The target was the ABM domain-containing protein from Bacteria, whose sequence may be one domain of a longer protein: MSIGRVTVLEFQSPEDVDAAEAYYEKIRDQAFPTLELVLNIRTGPTSLMSIATYPSYDAAARNLPARQVFQKEVRARVTDTFYHEGDITYFFQNAVPVVEKERQP

The starting binder was a nanobody, numbered here sequentially from its first residue: QVQLVETGGGLVQAGGSLRLSCAASGNISRIHMMGWFRQAPGKQRELVAAIYHDGSIYYADSVKGRFTISRDNTKGSVYLQMNSLKPEDTAVYYCAAEAYEGSGQLTDYWGRGTQVTVSS

Predicted complex (target, then binder):
């Protein structure tokens, strides 16, 4: 049964949020091989909420060392952190994201 | 502040046994997970075994049937009994825990590590 891991980060500046996300994207596949899904939500100009899912608690725990490295790398950009994890008890995603849009760059 | 301290490492011949112990320097309440990681020279740190708050236990495939993790809830200690040791088990072994503090902040704790060396 999949589990979710919630990370709330407060940053020094909006540019620091961008930098942290760029770094995460660069290392994501190598550092977090057990990741199923990640959603980042900008909850303010310098605030980020990240929701990551994993197949199990041990799959998430296997990435603990890599998470420690990530936290160390972004530490100078971050002013506060909050972490939580638990069972995913409800999940729904529409099968057809039908959006009639003009072609856009 | 809570610190984890590992003991029981050392040098042992292949086929031998060692028992690692991990004690907290303070009271850790609301433990989510306690377990053992190891890091061999030139390799990434890997999860070896863990016990979760619901009593479920994980073992890495490389140690199943040879290693046994246990916890003494009265002392808050975690142990790793390592039997049938192989040279490839040579590593620094780290105790780790995740526990909730305050109103719900999940915090991880790490020990400094203890060396285990298995000679052929």

Structures and binding changes alike were computed, and no measurement has confirmed the direction of any of them.

The first design carried H32Y, a change in CDR1. In the starting nanobody, the reference at this point, H32 packed against the target's Y57 and E85 and also hydrogen-bonded to E85. It seemed from the predictions that H32Y, placed in the reference, was favorable to binding, and the change was carried forward. Y32 kept every contact the histidine had made. Nearby in CDR2, the binder's Y52 gained a hydrogen bond to the backbone of the target's Y57, and D54 came to pack on that same tyrosine. A likely reason is that tyrosine offers a larger aromatic surface while still being able to hydrogen-bond to E85.

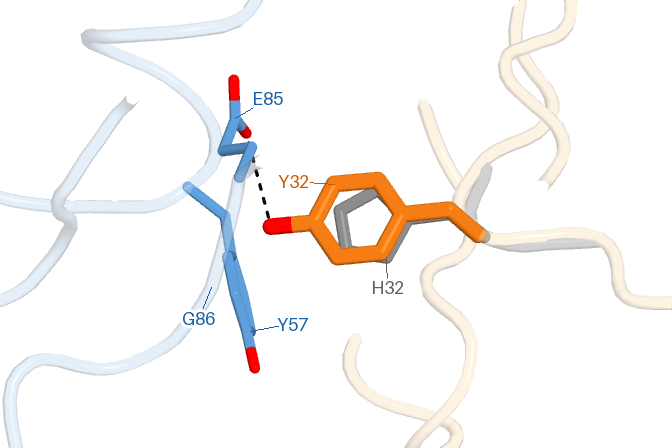
H32Y, with the old side chain in gray, the new one in orange and the target's Y57, E85 and G86 in blue. Throughout, dashed lines are the polar contacts of just the one model drawn; some don't hold up in repeat predictions, and the text doesn't count them.

The next design changed D108, late in CDR3, to phenylalanine. In the reference, D108 was tied to the target's Y83 twice, by a hydrogen bond from its own backbone and by another from its side chain. Under D108F, binding to the target was predicted to be far worse, so the reference kept its aspartate. The model gave no dependable placement for the variant, so its contacts cannot be read. Phenylalanine has no side-chain group to replace the lost hydrogen bond, which probably mattered.

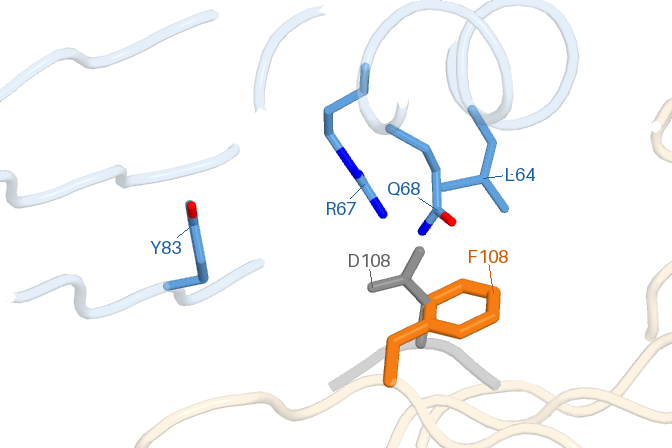
D108F, shown with the target's L64, R67, Q68 and Y83.

E98F came next, at the start of CDR3. E98 formed a salt bridge with the target's R5 and packed on L64, although it also sat close to E85, which carries the same negative charge. For E98F, predicted binding to the target was much lower, and the change was dropped. Here too the modelled complex was too uncertain to show what F98 touched. The simplest inference is that an uncharged ring could not pair with R5, and that this cost more than any relief from the repulsion at E85.

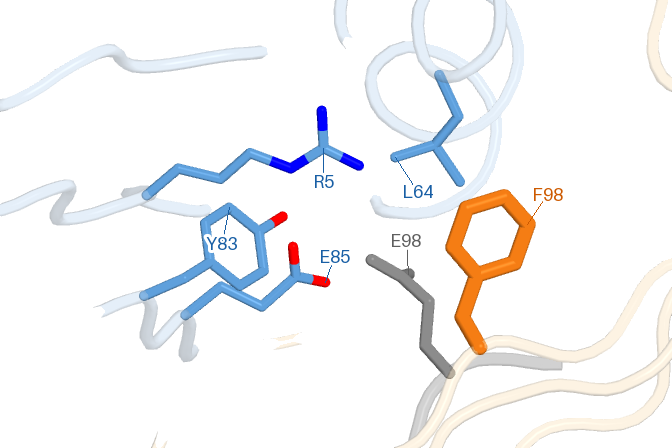
E98F, shown with the target's R5, L64, Y83 and E85.

H53I replaced a CDR2 histidine that hydrogen-bonded to the target's Y57. The change was expected to weaken the complex with the target greatly, and H53 stayed. I53 held no lasting contact with the target, and the neighboring D54 lost its packing on Y57. Elsewhere, the binder's D108 gained a salt bridge with the target's R67, evidently not enough to compensate. Isoleucine's side chain cannot hydrogen-bond, which fits the loss of the link to Y57.

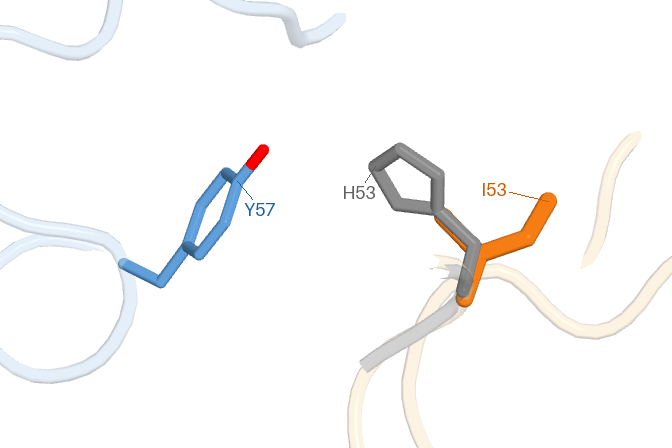
H53I, shown with the target's Y57.

G104L put a bulky side chain on a CDR3 glycine whose backbone hydrogen-bonded to the target's H84. Predicted binding strength for this variant seemed lower than for the reference, and the glycine was retained. L104 kept the backbone hydrogen bond and added packing on the target's F82 and H84, so the listed contacts do not explain the result. One possibility is that the loop needed the flexibility that glycine gives, but nothing in the model demonstrates this.

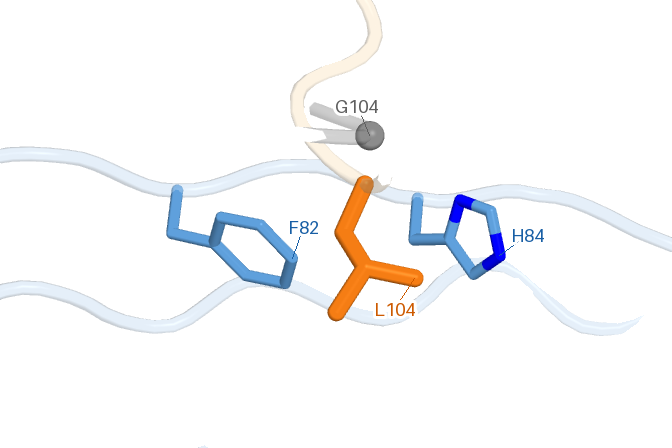
G104L, shown with the target's F82 and H84.

D54E was a conservative change in CDR2, keeping the negative charge and lengthening the side chain slightly. D54 packed on the target's Y57, a contact that had appeared with Y32. Under the D54E variant, interaction with the target was predicted to be strongly disfavoured, so D54 remained. No trustworthy pose emerged from which to read the contacts of E54. Since the charge was unchanged, the extra length is the likeliest culprit, perhaps because it disturbed a close fit beside Y57.

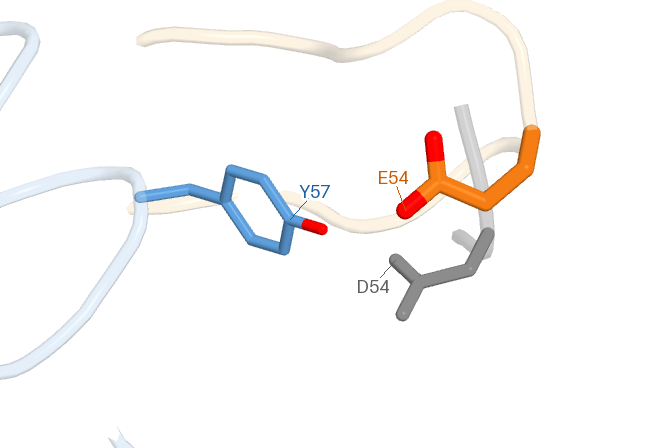
D54E, shown with the target's Y57.

The following design returned to position 32 and changed the new tyrosine to arginine. Y32 packed on the target's Y57 and E85 and hydrogen-bonded to E85. In the predictions, Y32R seemed unfavorable to binding when placed in the reference, and Y32 was kept. The arginine made a salt bridge with E85 and a hydrogen bond to Y57. Around it, the binder's Y52 packed on the target's D58, Q105 hydrogen-bonded to the backbone of T81, and D108 paired with R67. Against those gains, Y52 lost its hydrogen bond to the backbone of Y57, and D54 no longer packed there. The likely lesson is that opposite charge at E85 did not make up for the missing aromatic ring.

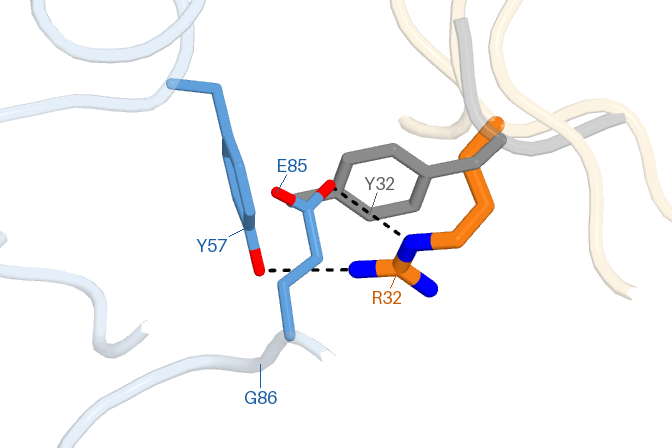
Y32R, shown with the target's Y57, E85 and G86.

L106Y changed a CDR3 leucine at the center of the contact with the target's strand. L106 and the target's Y83 were joined backbone to backbone, and the leucine also packed on Y83, H84 and E85. Under L106Y, binding to the target was predicted to be far worse, and the leucine stayed in place. The model could not position this variant with any assurance, so the fate of those contacts is unknown. Tyrosine is larger and more polar than leucine, and it may simply not have fitted the same space.

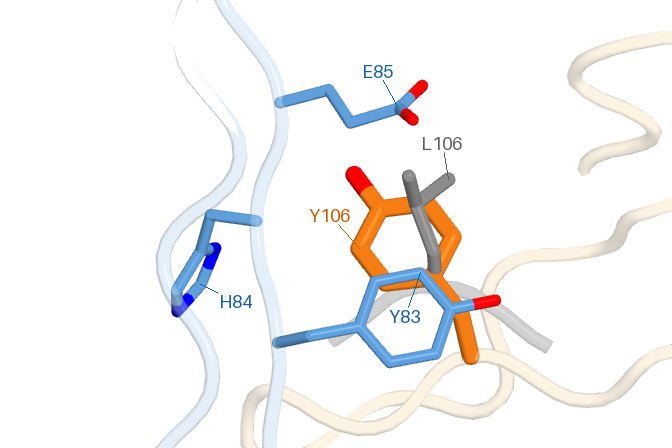
L106Y, shown with the target's Y83, H84 and E85.

Y100F removed a single hydroxyl group from CDR3. Through its side chain, Y100 hydrogen-bonded to the backbone of the target's E85. For Y100F, predicted binding to the target was much lower, so Y100 was left alone. The variant's own pose was unreliable, but the chemistry is plain: phenylalanine keeps the ring and cannot make that hydrogen bond. Its loss is therefore the probable reason for the drop.

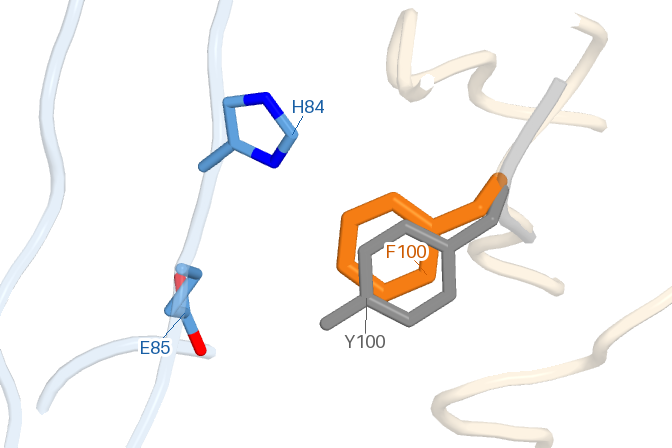
Y100F, with the variant laid onto the earlier design's pose beside the target's H84 and E85.

Q105L exchanged a polar CDR3 side chain for a greasy one of similar size. In the reference, Q105 packed on the target's F82. The change was expected to weaken the complex with the target by a wide margin, and it was not adopted. L105 still packed on F82, while D54, in CDR2, lost its contact with Y57. The contacts alone do not account for so large a drop. Loss of polarity beside the target's strand is a reasonable suspicion, no more.

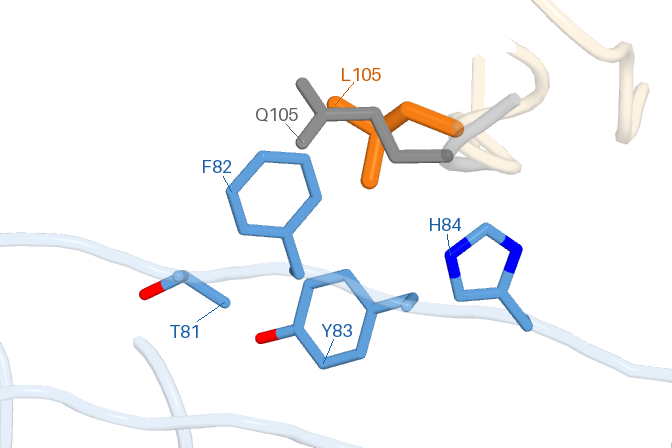
Q105L, shown with the target's T81, F82, Y83 and H84.

E98L tested position 98 again, this time with a smaller hydrophobic side chain than phenylalanine. E98 still bridged to the target's R5 and packed on L64, with E85 close by. Predicted binding strength for the variant seemed lower than for the reference, and the glutamate was kept. L98 went on packing against L64, and the binder's F37 gained a contact with A61. The salt bridge to R5 was gone, as were D54's packing on Y57 and Y100's hydrogen bond to the backbone of E85. As with phenylalanine, the missing negative charge is the likely cause.

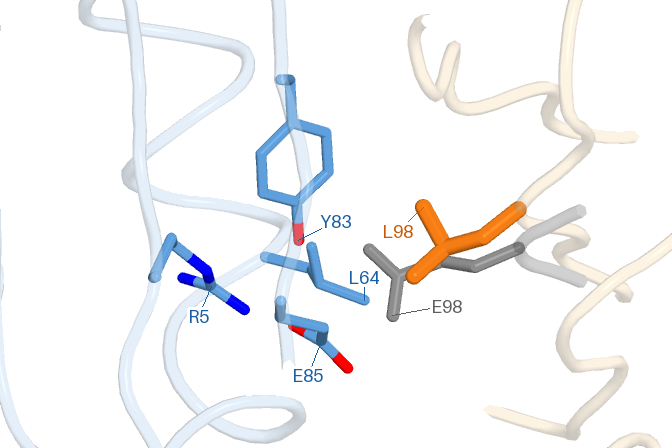
E98L, shown with the target's R5, L64, Y83 and E85.

Y52K placed a positive charge in CDR2. Y52 packed on the target's Y57 and hydrogen-bonded to its backbone. Under the Y52K variant, interaction with the target was predicted to be heavily disfavoured, and Y52 remained in the reference. The computed complex was too poorly defined to say where K52 went. Lysine has no aromatic ring to lay against Y57, which probably counted for more than any attraction to the acidic residues nearby.

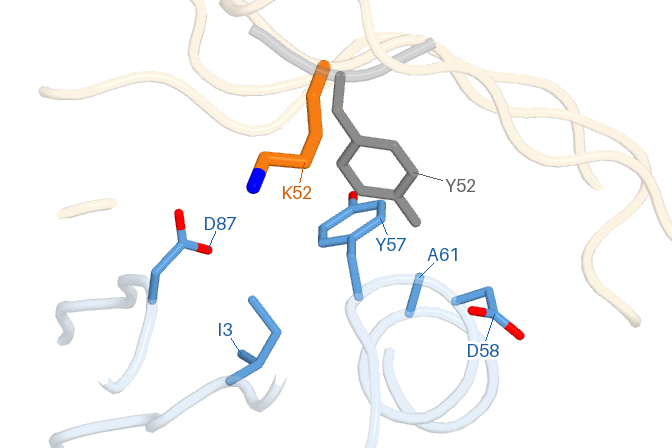
Y52K, shown with the target's I3, Y57, D58, A61 and D87.

Q105S shortened the side chain at 105 and kept it polar. The glutamine it replaced packed on the target's F82. It seemed from the predictions that Q105S, placed in the reference, was favorable to binding, and it was carried forward alongside H32Y. S105 still packed on F82 and added a hydrogen bond from its side chain to the backbone of Y83. Set beside the leucine variant, this suggests that a small polar group suited the strand edge better than a greasy one.

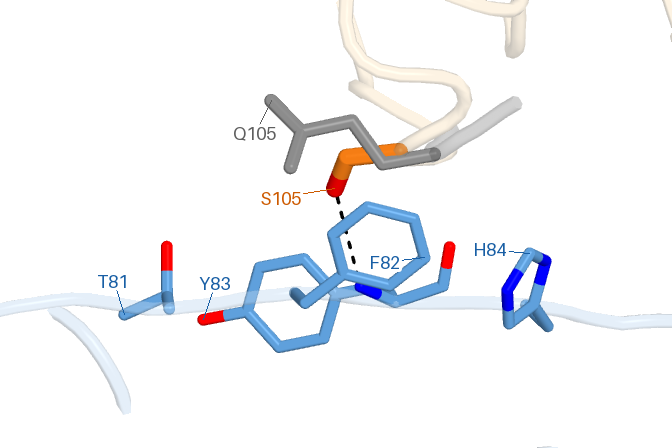
Q105S, shown with the target's T81, F82, Y83 and H84.

Y58A cut a CDR2 tyrosine back to a single methyl group. Y58 packed on the target's D58, which shares its number but belongs to the other chain. Under Y58A, binding to the target was predicted to be far worse, so the tyrosine was retained. A58 still touched D58, but the binder's L47 lost its own packing there. Alanine covers much less surface than tyrosine, and that loss of bulk probably explains at least part of the result.

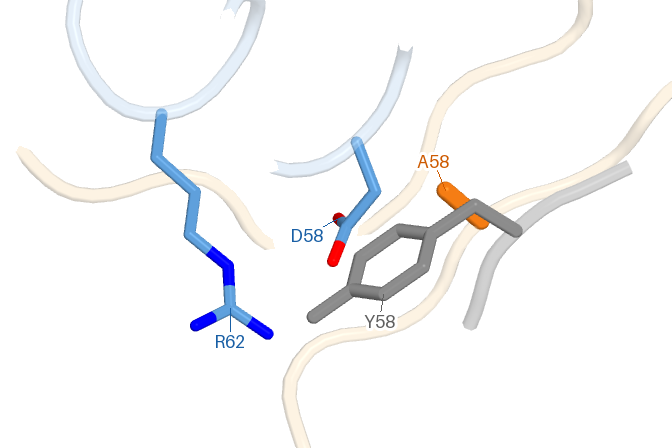
Y58A, shown with the target's D58 and R62.

M33Y altered a CDR1 residue at the fringe of the interface, where M33 made only faint contact with the target's A61 and L64. For M33Y, predicted binding to the target was much lower, and M33 stayed. No contacts could be assigned to Y33, because the model never settled convincingly on a pose. The bulkier, more rigid ring may have crowded its surroundings, though this remains a guess.

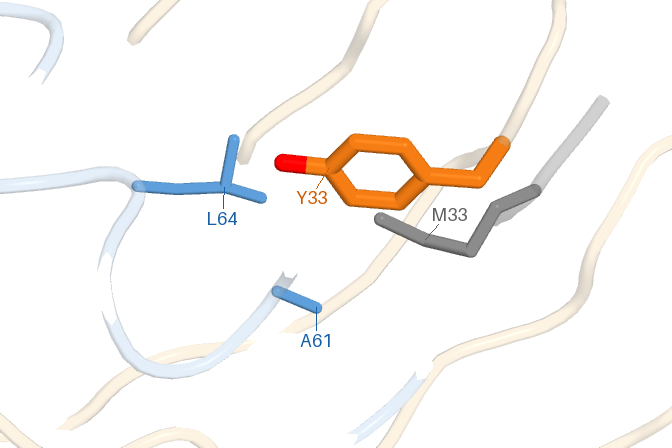
M33Y, shown with the target's A61 and L64.

Y52W returned to CDR2 and exchanged one aromatic residue for a larger one. Y52 packed on the target's Y57 and hydrogen-bonded to its backbone. The change was expected to strengthen the complex with the target, and it joined H32Y and Q105S in the reference. W52 packed on Y57, D58 and A61, and the binder's S56 also came to rest on Y57. The hydrogen bond to the backbone of Y57 was no longer present. The broader aromatic surface appears to have more than repaid its loss.

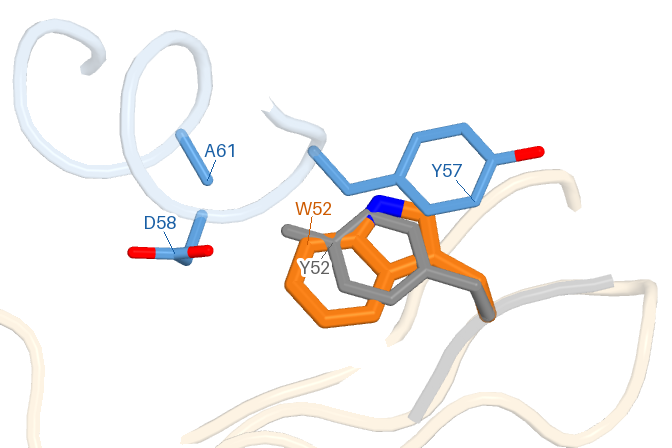
Y52W, shown with the target's Y57, D58 and A61.

L106T tried a smaller, more polar side chain at the strand contact. L106 was paired backbone to backbone with the target's Y83 and packed on Y83, H84 and E85. Predicted binding strength for the variant seemed far lower than for the reference, and L106 was kept. T106 preserved the backbone pairing and added a side-chain hydrogen bond to the backbone of Y83, but it packed on Y83 alone. G104 gained a backbone hydrogen bond to H84, while L47 lost D58, S56 lost Y57 and S105 lost its hydrogen bond to Y83. Reduced hydrophobic cover is the likeliest reason.

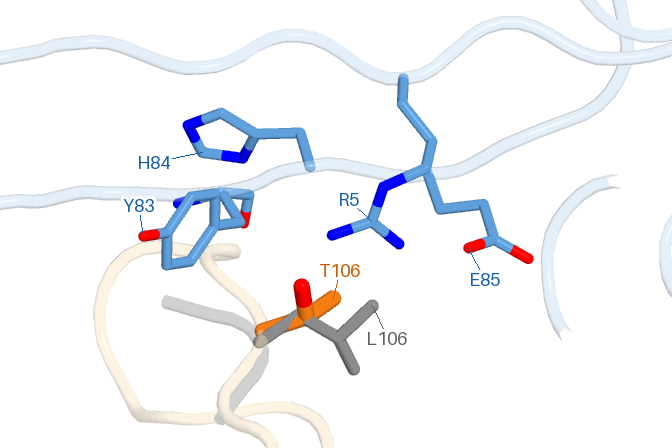
L106T, shown with the target's R5, Y83, H84 and E85.

Y58F took only the hydroxyl from Y58, whose ring packed on the target's D58. Under the Y58F variant, interaction with the target was predicted to be essentially unaffected, and the reference kept its tyrosine. F58 packed on D58 just as before. The hydroxyl therefore seems to contribute little, whereas the poor showing of alanine points to the ring as the useful part.

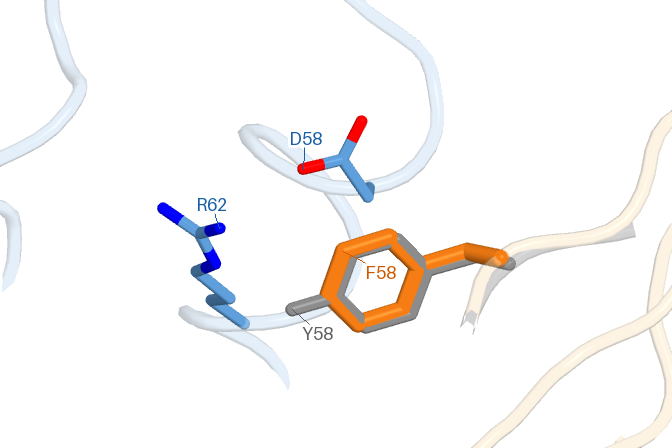
Y58F, shown with the target's D58 and R62.

The best design overall was the starting nanobody with H32Y, Q105S and Y52W, predicted to bind far better than the start: QVQLVETGGGLVQAGGSLRLSCAASGNISRIYMMGWFRQAPGKQRELVAAIWHDGSIYYADSVKGRFTISRDNTKGSVYLQMNSLKPEDTAVYYCAAEAYEGSGSLTDYWGRGTQVTVSS

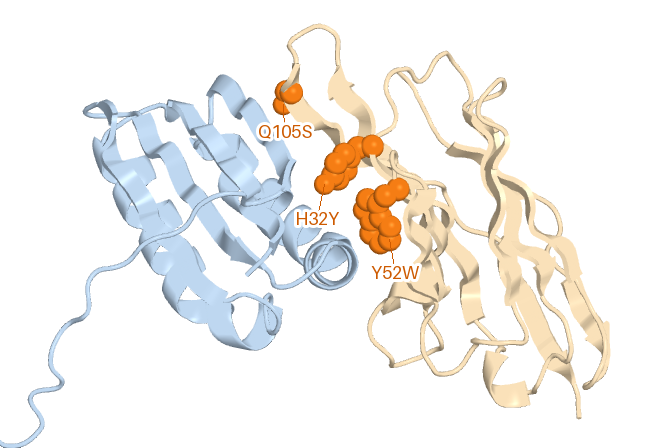
The whole final complex, with the target in pale blue, the binder in pale orange and the side chains that differ from the start as orange spheres.

For this target, the predictions favored aromatic side chains around the helix residue Y57: tyrosine at 32, which also hydrogen-bonded to E85, and tryptophan at 52. Positive charge did poorly at both positions. H53 and D54 were best left unchanged, and position 58 needed a ring but not its hydroxyl. In CDR3, the predictions favored glutamate at 98 to pair with R5, leucine at 106 to cover the strand, and a small polar residue at 105 beside F82 and Y83. They also favored keeping G104 and D108, though the reasons there are less certain. Y100 deserves similar caution: losing its hydroxyl was predicted to be costly, yet its hydrogen bond was absent from the final modelled interface. F37, R45, L47 and W110 supplied steady framework packing, mostly around L64 and P65, but were never varied. What the predictions warned against was hydrophobic replacement of the polar residues at 53, 98, 105 and 108, and added bulk at 33 or 104.